Designing a Minibinder for a Bacterial Cation-Binding Protein

Target, a bacterial cation-binding protein: MCLKPRGCLMIEHRLIERAIEILAVERDRLKAGGTLDPVFIDKMVDFIRTYADRTHHGKEEDILFESLESKDLSQEEKDLMRELIDEHKYGRKLTEQLVRSKEAVLEGDKAQLESLLDAVNKLVEFYPEHIRKEDERFFPDTERHYDKEELDAMLREFYDFDMQMIHEKYRKTVESIEEEKESV

Starting binder: SPTESQRLFARLMLQALRLRIAYLEDIEASFGGELSPEQRAEIEAHKAEARENIRRLLKTFKFTPEELAAQ

A model of the two together, with the target as the first chain:
Amino acid sequence: MCLKPRGCLMIEHRLIERAIEILAVERDRLKAGGTLDPVFIDKMVDFIRTYADRTHHGKEEDILFESLESKDLSQEEKDLMRELIDEHKYGRKLTEQLVRSKEAVLEGDKAQLESLLDAVNKLVEFYPEHIRKEDERFFPDTERHYDKEELDAMLREFYDFDMQMIHEKYRKTVESIEEEKESV
Amino acid sequence: SPTESQRLFARLMLQALRLRIAYLEDIEASFGGELSPEQRAEIEAHKAEARENIRRLLKTFKFTPEELAAQ
């Protein structure tokens, strides 16, 4: 039950951490000579881009970080916020490398498996430390800028955001199905 | 047959779907009086979709009791 914005974000972190552990299992399978599973990669990429990035990082940047711009943050808090935003961009870059490398391998450029594994390894190393900085430093430190009424209002903004994102996902899924039907 | 990674991903999705239902129920409990009929219908549709996807995962994958309890 998420009673505060921090609690809601940390619940999502537990699921993202689990996804990264699963990605590490797939990395190890591939390093041991397993055949590339493009369906698994596509599903993991969809999870990262939708759940971890558009929804979770969206609430962080568009609601929490934006709200913090009006608060009297310490220099350390400002620096960490910038670092976290840069890390979100880094994660997107790694995910794009993963997609491009997977597609290249499927098209016959088997040397691109190294680039795929490089992206996976960096995601597996990067996400846990990123999450730890948010859980153990940024969220507790910055929550002190808010009273209960402000936290309750932010929780409602999270709800509105999550409902909007759910609508967008349905719309995109239907559009994808319609596009596939037209191309047949 | 599914790989270990595919099986683990299905468990991840099961957990995500259960958390989604719990989250939607928390919203109803916290803000129910402020939800429009349209918003209530959207929440019910999302819960129904999540339940159907859970049913499909459970039908497709034979999870151990330990795996299900860890969710």
């Amino acid at each position: 039950m998420c009673l505060k914005p921090r609690g809601c974000l940390m619940i999502e972190h537990r699921l993202i951490e689990r996804a990264i552990e699963i990605l590490a299992v797939e990395r190890d399978r591939l390093k041991a000579g397993g055949t590339l599973d493009p369906v698994f990669i596509d599903k993991m990429v969809d999870f990262i881009r939708t759940y971890a990035d558009r929804t979770h990082h969206g609430k962080e940047e568009d609601i929490l970080f934006e709200s913090l711009e009006s608060k009297d943050l310490s220099q350390e808090e400002k620096d960490l916020m910038r670092e976290l935003i840069d890390e979100h961009k880094y994660g997107r870059k790694l995910t794009e490398q993963l997609v491009r490398s997977k597609e290249a391998v499927l098209e016959g450029d088997k040397a691109q498996l190294e680039s795929l594994l490089d992206a996976v390894n960096k995601l597996v190393e990067f996400y846990p430390e990123h999450i730890r900085k948010e859980d153990e430093r940024f969220f507790p430190d910055t929550e002190r800028h808010y009273d209960k009424e402000e936290l309750d209002a932010m929780l409602r903004e999270f709800y509105d955001f999550d409902m909007q994102m759910i609508h967008e996902k349905y719309r995109k899924t239907v559009e994808s199905i319609e596009e596939e039907k037209e191309s047949v | 047959s599914p790989t270990e990674s595919q099986r683990l991903f299905a468990r991840l999705m099961l957990q995500a779907l259960r958390l989604r239902i719990a989250y939607l129920e928390d919203i109803e409990a916290s803000f129910g009086g402020e939800l429009s009929p349209e918003q209530r219908a959207e929440i019910e549709a999302h819960k129904a979709e999540a339940r159907e996807n859970i049913r499909r995962l459970l039908k497709t994958f034979k999870f151990t009791p330990e795996e299900l309890a860890a969710q």

None of these binders has been made or tested, and every structure and binding effect is a prediction.

1. The starting binder is the first template, meaning the best design so far. Its Ser5 hydrogen-bonds to the target's Glu26, Asp26 touches target Met1, Glu34 forms a salt bridge with target Arg156, and His46 hydrogen-bonds to target Tyr170. Does S5T+D26Q+E34L+H46I compromise predicted binding? Prediction: Yes, severely. The variant has no reliable pose. Leucine and isoleucine cannot make the old polar bonds, which may contribute, but no swap is isolated.

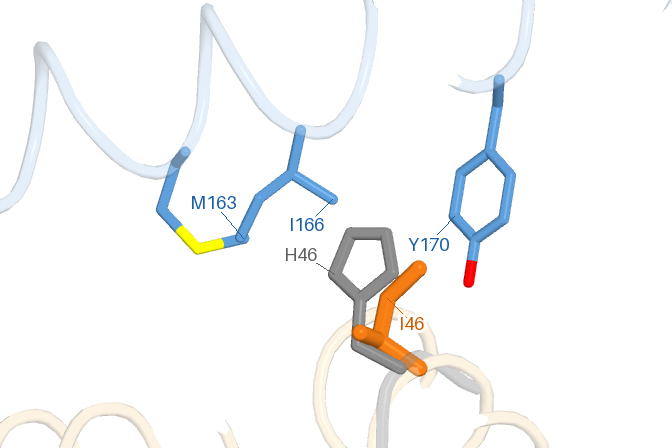
H46I laid onto the template's pose near target Met163, Ile166 and Tyr170, with the old side chain gray, the new one orange and target residues blue. Only one of the repeated predictions is pictured each time, with dashes for its possible hydrogen bonds; a bond that most other predictions lack is treated as absent in the text.

2. Binder Asp26 rests on the target's Met1 and Leu35 on its Tyr159, while Glu49 grazes target Tyr170 and Thr3 has no steady partner. True or false: T3V+D26E+L35T+E49K boosts predicted affinity. Prediction: False; it falls sharply. Glu26 keeps its contact and Lys49 reaches target His167, but the smaller, polar Thr35 leaves Tyr159. The binder shifts and its Ser5 loses target Glu26, suggesting that the disturbance spreads along the interface.

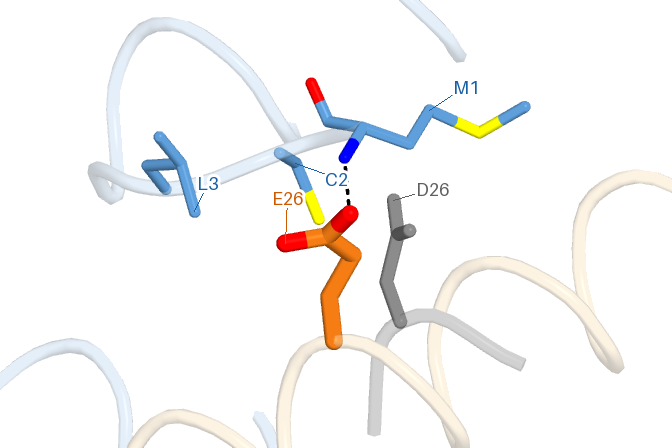
D26E beside target Met1, Cys2 and Leu3.

3. Binder Phe31 and Glu34 both hold the target's Arg156, one by packing and one by charge. Does F31G+E34I cost anything in predicted binding? Prediction: Yes, a great deal. Neither new residue keeps a steady contact, and the pose moves. Glycine has no side chain and isoleucine no charge, so releasing Arg156 is a likely cause.

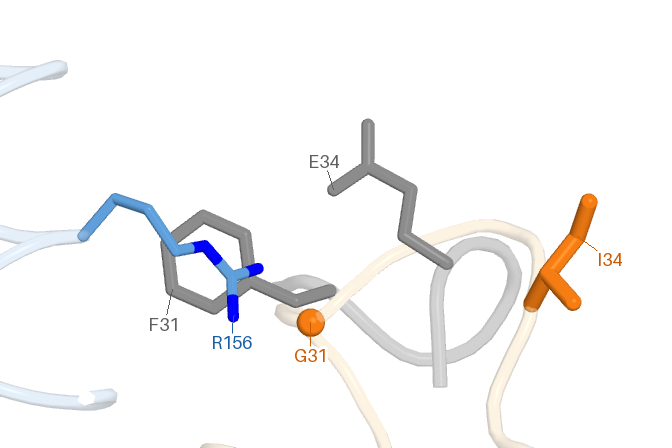
F31G+E34I near target Arg156.

4. On the binder's first helix, Leu8 packs against the target's Ile22 and Val25, and Leu12 against its Leu15, Arg18, Ala19, Ile22 and Phe47. Binder Leu24 and Gln39 only brush the target. Following L8D+L12F+L24F+Q39S, how does predicted binding compare with the template's? Prediction: It is far worse. No dependable pose emerges. Aspartate puts a charge against a greasy surface, a plausible culprit among the four swaps.

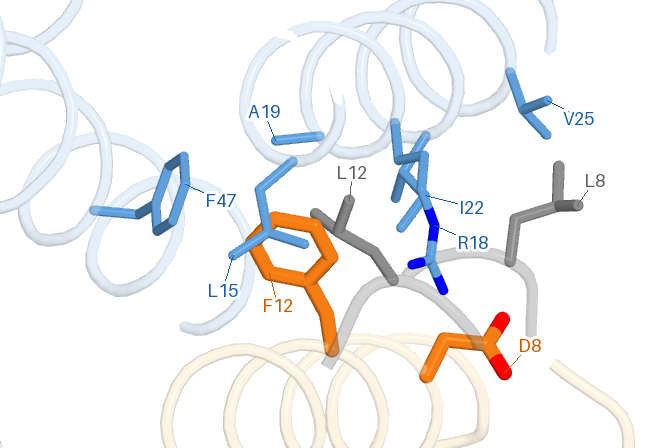
L12F+L8D with target Leu15, Arg18, Ala19, Ile22, Val25 and Phe47.

5. Binder Ser5 bonds to the target's Glu26, Leu12 fills the patch around target Ile22, Leu35 touches target Tyr159, and Glu42 bonds to target His167. Is S5I+L12D+L35W+E42Q a good or bad idea for predicted binding? Prediction: A bad idea; binding drops steeply. The binder's placement becomes uncertain. Burying aspartate in a largely nonpolar patch is probably costly, and isoleucine lacks serine's hydrogen-bonding hydroxyl.

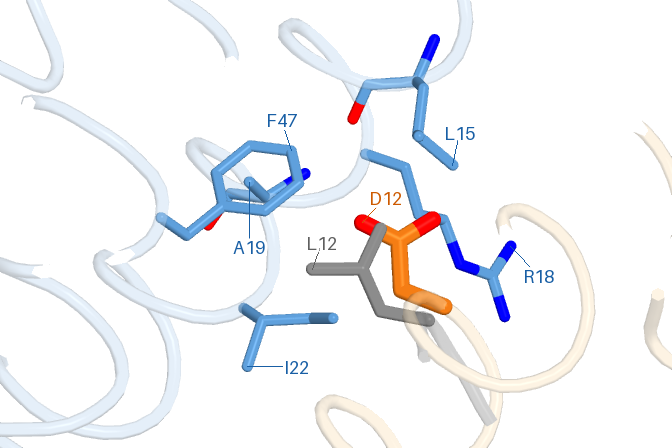
L12D laid onto the template's pose among target Leu15, Arg18, Ala19, Ile22 and Phe47.

6. Binder Leu8 and Leu12 share the target's Ile22, Phe31 lies against target Arg156, and Arg11 has no steady contact. What would you expect from L8A+R11Y+L12Y+F31W? Prediction: Expect much weaker binding. The variant finds no convincing pose. Alanine would cover less of the hydrophobic surface and tyrosine would bring a hydroxyl into it, though the other swaps may also matter.

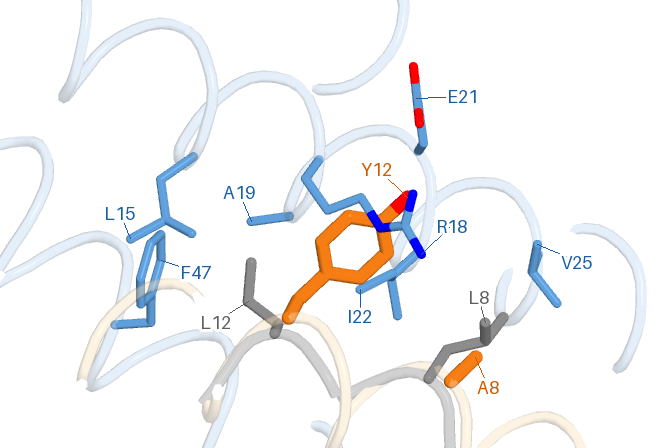
L12Y+L8A laid onto the template's pose near target Leu15, Ile22, Val25 and Phe47.

7. Binder Leu12 contacts the patch around the target's Ile22, Leu19 its Ile11, and Leu35 its Tyr159. Binder Tyr23 packs on target Cys2 and hydrogen-bonds to target Asp162. Does L12Y+L19I+Y23R+L35I compromise predicted binding? Prediction: Yes, badly. No trustworthy pose remains. Arginine could in principle pair with Asp162, but losing the aromatic ring while reshaping three leucines may outweigh that.

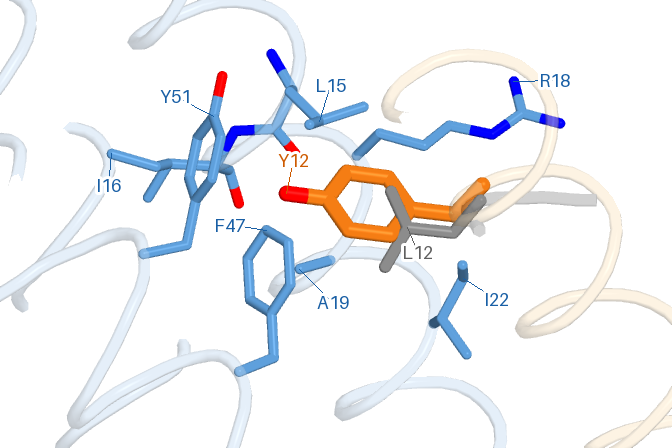
L12Y laid onto the template's pose near target Leu15, Ala19, Ile22, Phe47 and Tyr51.

8. Binder Phe9 packs against the target's Phe40, Lys43 and Met44, and Leu12 against the patch around its Ile22. Binder Leu19 touches target Ile11, and Gln39 grazes target Tyr159. True or false: F9L+L12W+L19Q+Q39V raises predicted affinity. Prediction: False; it goes down. Leu9 loses Met44 and the polar Gln19 only skims Ile11, so thinner packing may be responsible. Trp12 keeps leucine's partners and adds a hydrogen bond to the backbone of target Leu15, so bulk alone does not seem to exclude a residue here.

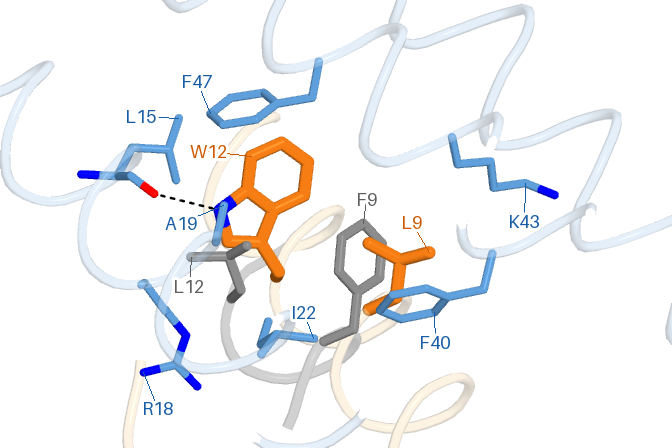
L12W+F9L with target Leu15, Ile22, Phe40, Lys43 and Phe47.

9. Binder Phe9 sits against the target's Phe40, Lys43 and Met44, while Leu24 just reaches target Met163. Does F9Y+L24Y cost any predicted binding? Prediction: Yes, binding is lost. Tyr9 keeps those partners and adds target Thr173 and Ile177, and Tyr24 stays peripheral. Elsewhere, binder Ser5, Glu42 and Ile43 lose packing. The added bulk may unsettle the fit, but the contacts give no clear explanation.

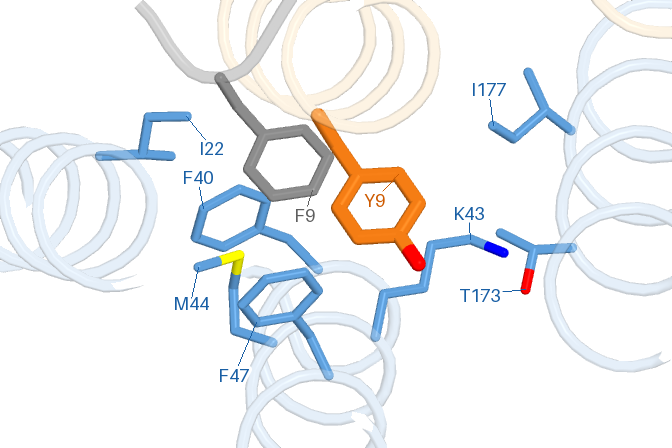
F9Y among target Phe40, Lys43, Met44, Thr173 and Ile177.

10. Binder Leu12 nestles beside the target's Ala19, Ile22 and Phe47, and Tyr23 touches its Cys2 and Asp162. Following L12Y+Y23K, how does predicted binding compare with the template's? Prediction: It is much worse. The pose is unreliable, as in both earlier variants containing Tyr12. That casts suspicion on tyrosine there, although losing the ring at position 23 could also be responsible.

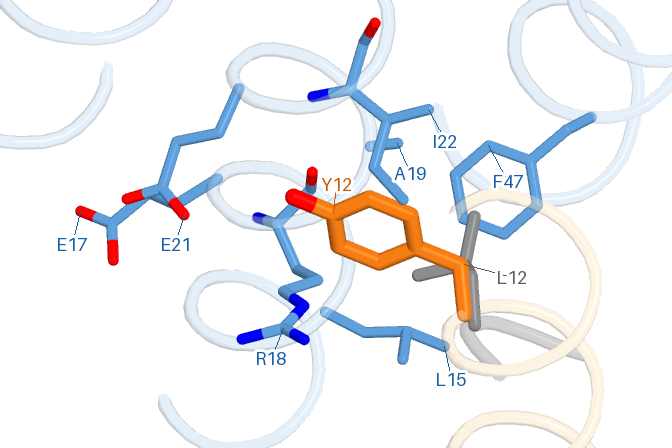
L12Y laid onto the template's pose near target Leu15, Arg18, Ala19, Ile22 and Phe47.

11. Binder Arg20 has no steady target contact, and Gln39, on the second helix, grazes the target's Tyr159. Is R20W+Q39K a good or bad idea for predicted binding? Prediction: A good idea; affinity rises, and this variant becomes the template. Trp20 only brushes target Tyr170 and Lys39 target Met163, while binder Phe9 gains target Phe47. Tryptophan may suit this nonpolar neighborhood, but such light contacts explain little.

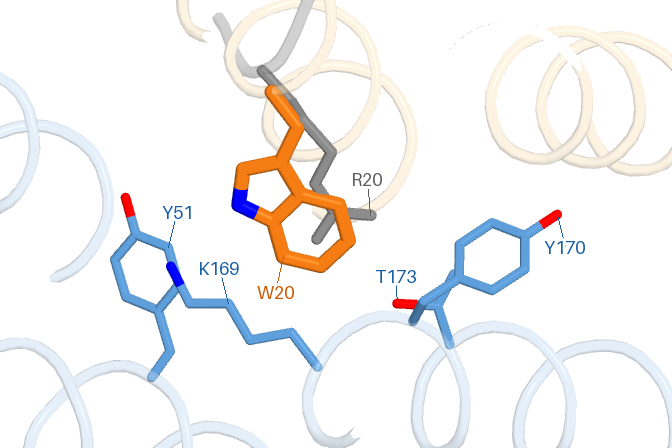
R20W near target Tyr51, Lys169, Tyr170 and Thr173.

12. Binder Phe31 now packs on the target's Arg156 and Tyr159. Binder Lys39 and Asn53 graze target Met163 and Val174 respectively, and Phe61 has no steady partner. What would you expect from F31R+K39Q+N53D+F61D? Prediction: Expect stronger binding, making this the new template. Asp53 forms a salt bridge with target Arg171, Asp61 meets target Lys181, and Gln39 makes no steady contact. Acids facing basic residues plausibly offset the repulsion between binder Arg31 and target Arg156. With Lys39 gone, Trp20 is the only swap retained from the previous template.

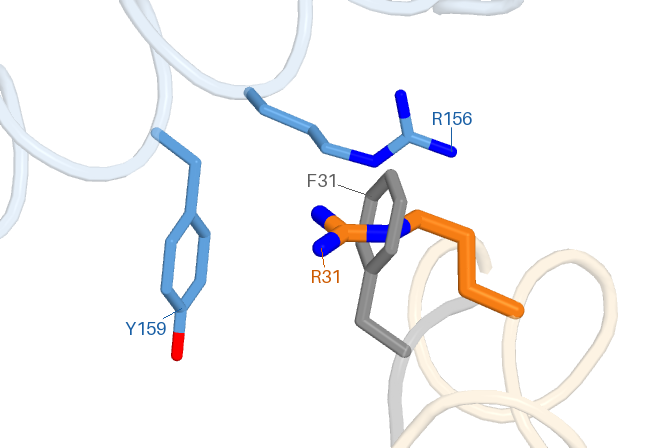
F31R beside target Arg156 and Tyr159.

13. Binder Leu24 skims the target's Tyr159 and Met163, Ser30 has no steady contact, Arg31 lies against the like-charged target Arg156, and His46 packs on target Met163 and Ile166. Does L24S+S30Q+R31F+H46N compromise predicted binding? Prediction: No, it strengthens it, and all four swaps enter the template. Ser24 hydrogen-bonds to Tyr159, and the longer Gln30 bonds to target Asp152 and the backbone of target Leu3. Phe31 packs on target Asp152, Leu155 and Arg156, while Asn46 keeps histidine's partners. New hydrogen bonds and relief from repulsion probably both help.

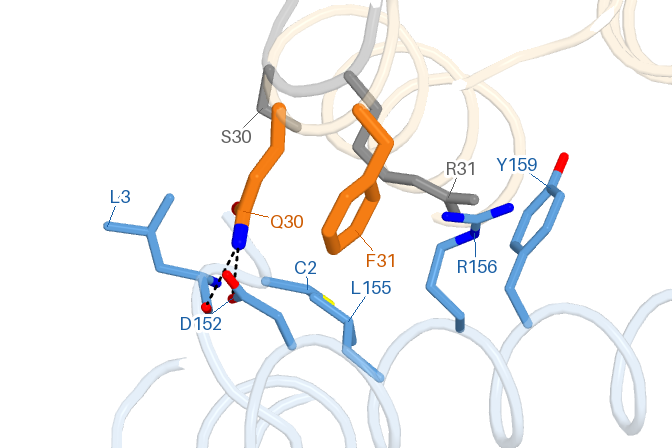
R31F+S30Q with target Leu3, Asp152, Leu155 and Arg156.

14. Binder Leu12 packs on the target's Leu15, Ala19, Ile22 and Phe47, and Leu19 on its Ile11 and Leu15. Binder Asp61 and the backbone of Lys59 engage target Lys181. True or false: L12M+L19K+K59I+D61Y improves predicted affinity. Prediction: False; it plunges. No credible pose is found. Methionine is a mild change, so a likelier cause is the charged Lys19 facing hydrophobic residues, perhaps together with the loss of the acid near Lys181.

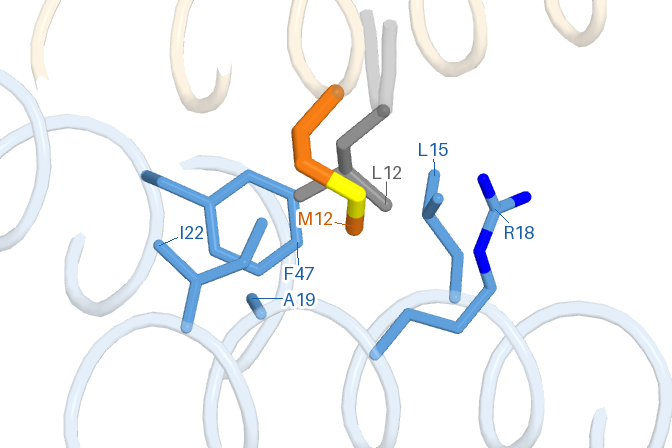
L12M among target Leu15, Arg18, Ala19, Ile22 and Phe47.

15. Binder Leu8 covers the target's Ile22 and Val25, and Gln15 hydrogen-bonds to target Arg18. Binder Ala16 brushes target Leu15 and Tyr170, and Leu35 brushes target Arg156. Does L8V+Q15E+A16V+L35F cost anything in predicted binding? Prediction: Yes, a lot. Glu15 gains a salt bridge with Arg18 and Val16 packs more extensively, but Phe35 makes no steady contact and the shorter Val8 loses Val25. Binder Glu4 and Ser5 also leave target Val25 and Glu26, so loosening at the start of the helix may outweigh the gains.

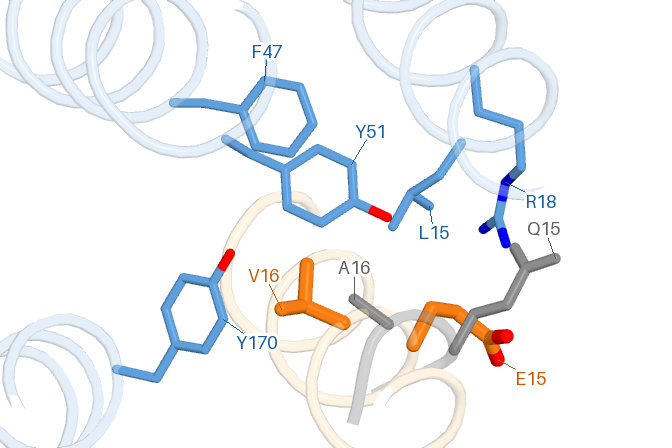
Q15E+A16V near target Leu15, Arg18, Tyr51 and Tyr170.

16. Binder Leu8 touches the target's Ile22 and Val25, and Phe9 now reaches its Phe40, Lys43, Met44, Phe47, Thr173 and Ile177. Binder Arg11 and Leu35 make only glancing contacts. Following L8R+F9Y+R11E+L35A, how does predicted binding compare with the template's? Prediction: It is far worse. Arg8 keeps leucine's partners but brings a charge to them, Tyr9 loses both target phenylalanines, and Glu11 and Ala35 make no steady contact. Added polarity at this hydrophobic face is a likely cause.

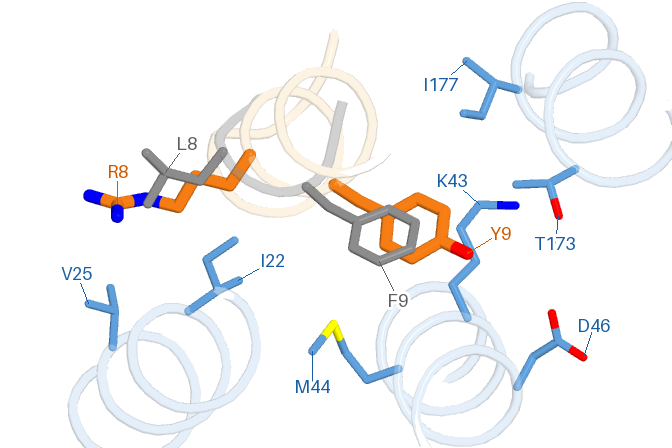
F9Y+L8R with target Ile22, Val25, Lys43, Met44, Thr173 and Ile177.

Variant 13 is the best overall, with far better predicted binding than the start. It carries R20W+L24S+S30Q+H46N+N53D+F61D.

Final binder: SPTESQRLFARLMLQALRLWIAYSEDIEAQFGGELSPEQRAEIEANKAEAREDIRRLLKTDKFTPEELAAQ

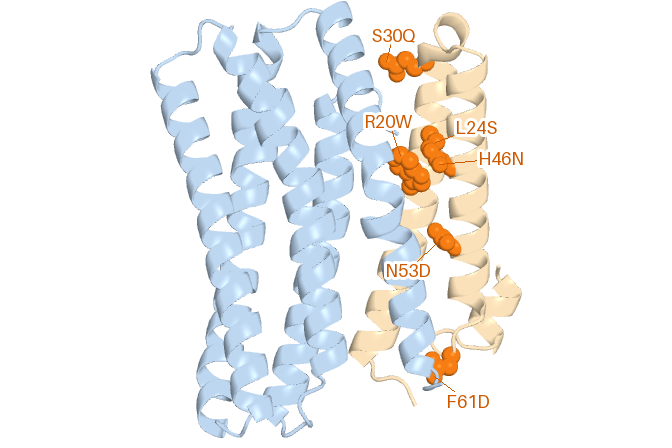
The final complex, with the target pale blue, the binder pale orange and side chains that differ from the start shown as orange spheres.

The predictions favor a hydrophobic face on the binder's first helix. Leu8, Leu12 and Leu19 cover the target's Ile11, Leu15, Ile22 and Val25, while Phe9 meets its Phe40, Met44 and Phe47. Further along, binder Trp20 ends up packed against target Tyr159, Met163, Ile166 and Tyr170, and binder Tyr23 supplies both a ring for packing and a hydrogen bond to target Asp162.

Around this core, the predictions favor matched polar partners. Binder Ser5, Ser24 and Gln30 hydrogen-bond to target Glu26, Tyr159 and Asp152 respectively. Acids at binder positions 34, 53 and 61 face target Arg156, Arg171 and Lys181, with binder Phe31 also packing on Arg156.

The changes to avoid appear to be charges on the hydrophobic face, smaller residues at binder position 8, tyrosine at 9 or 12, basic residues at 23, and stripping away both partners of target Arg156. Every variant combines several swaps, so these preferences remain inferences.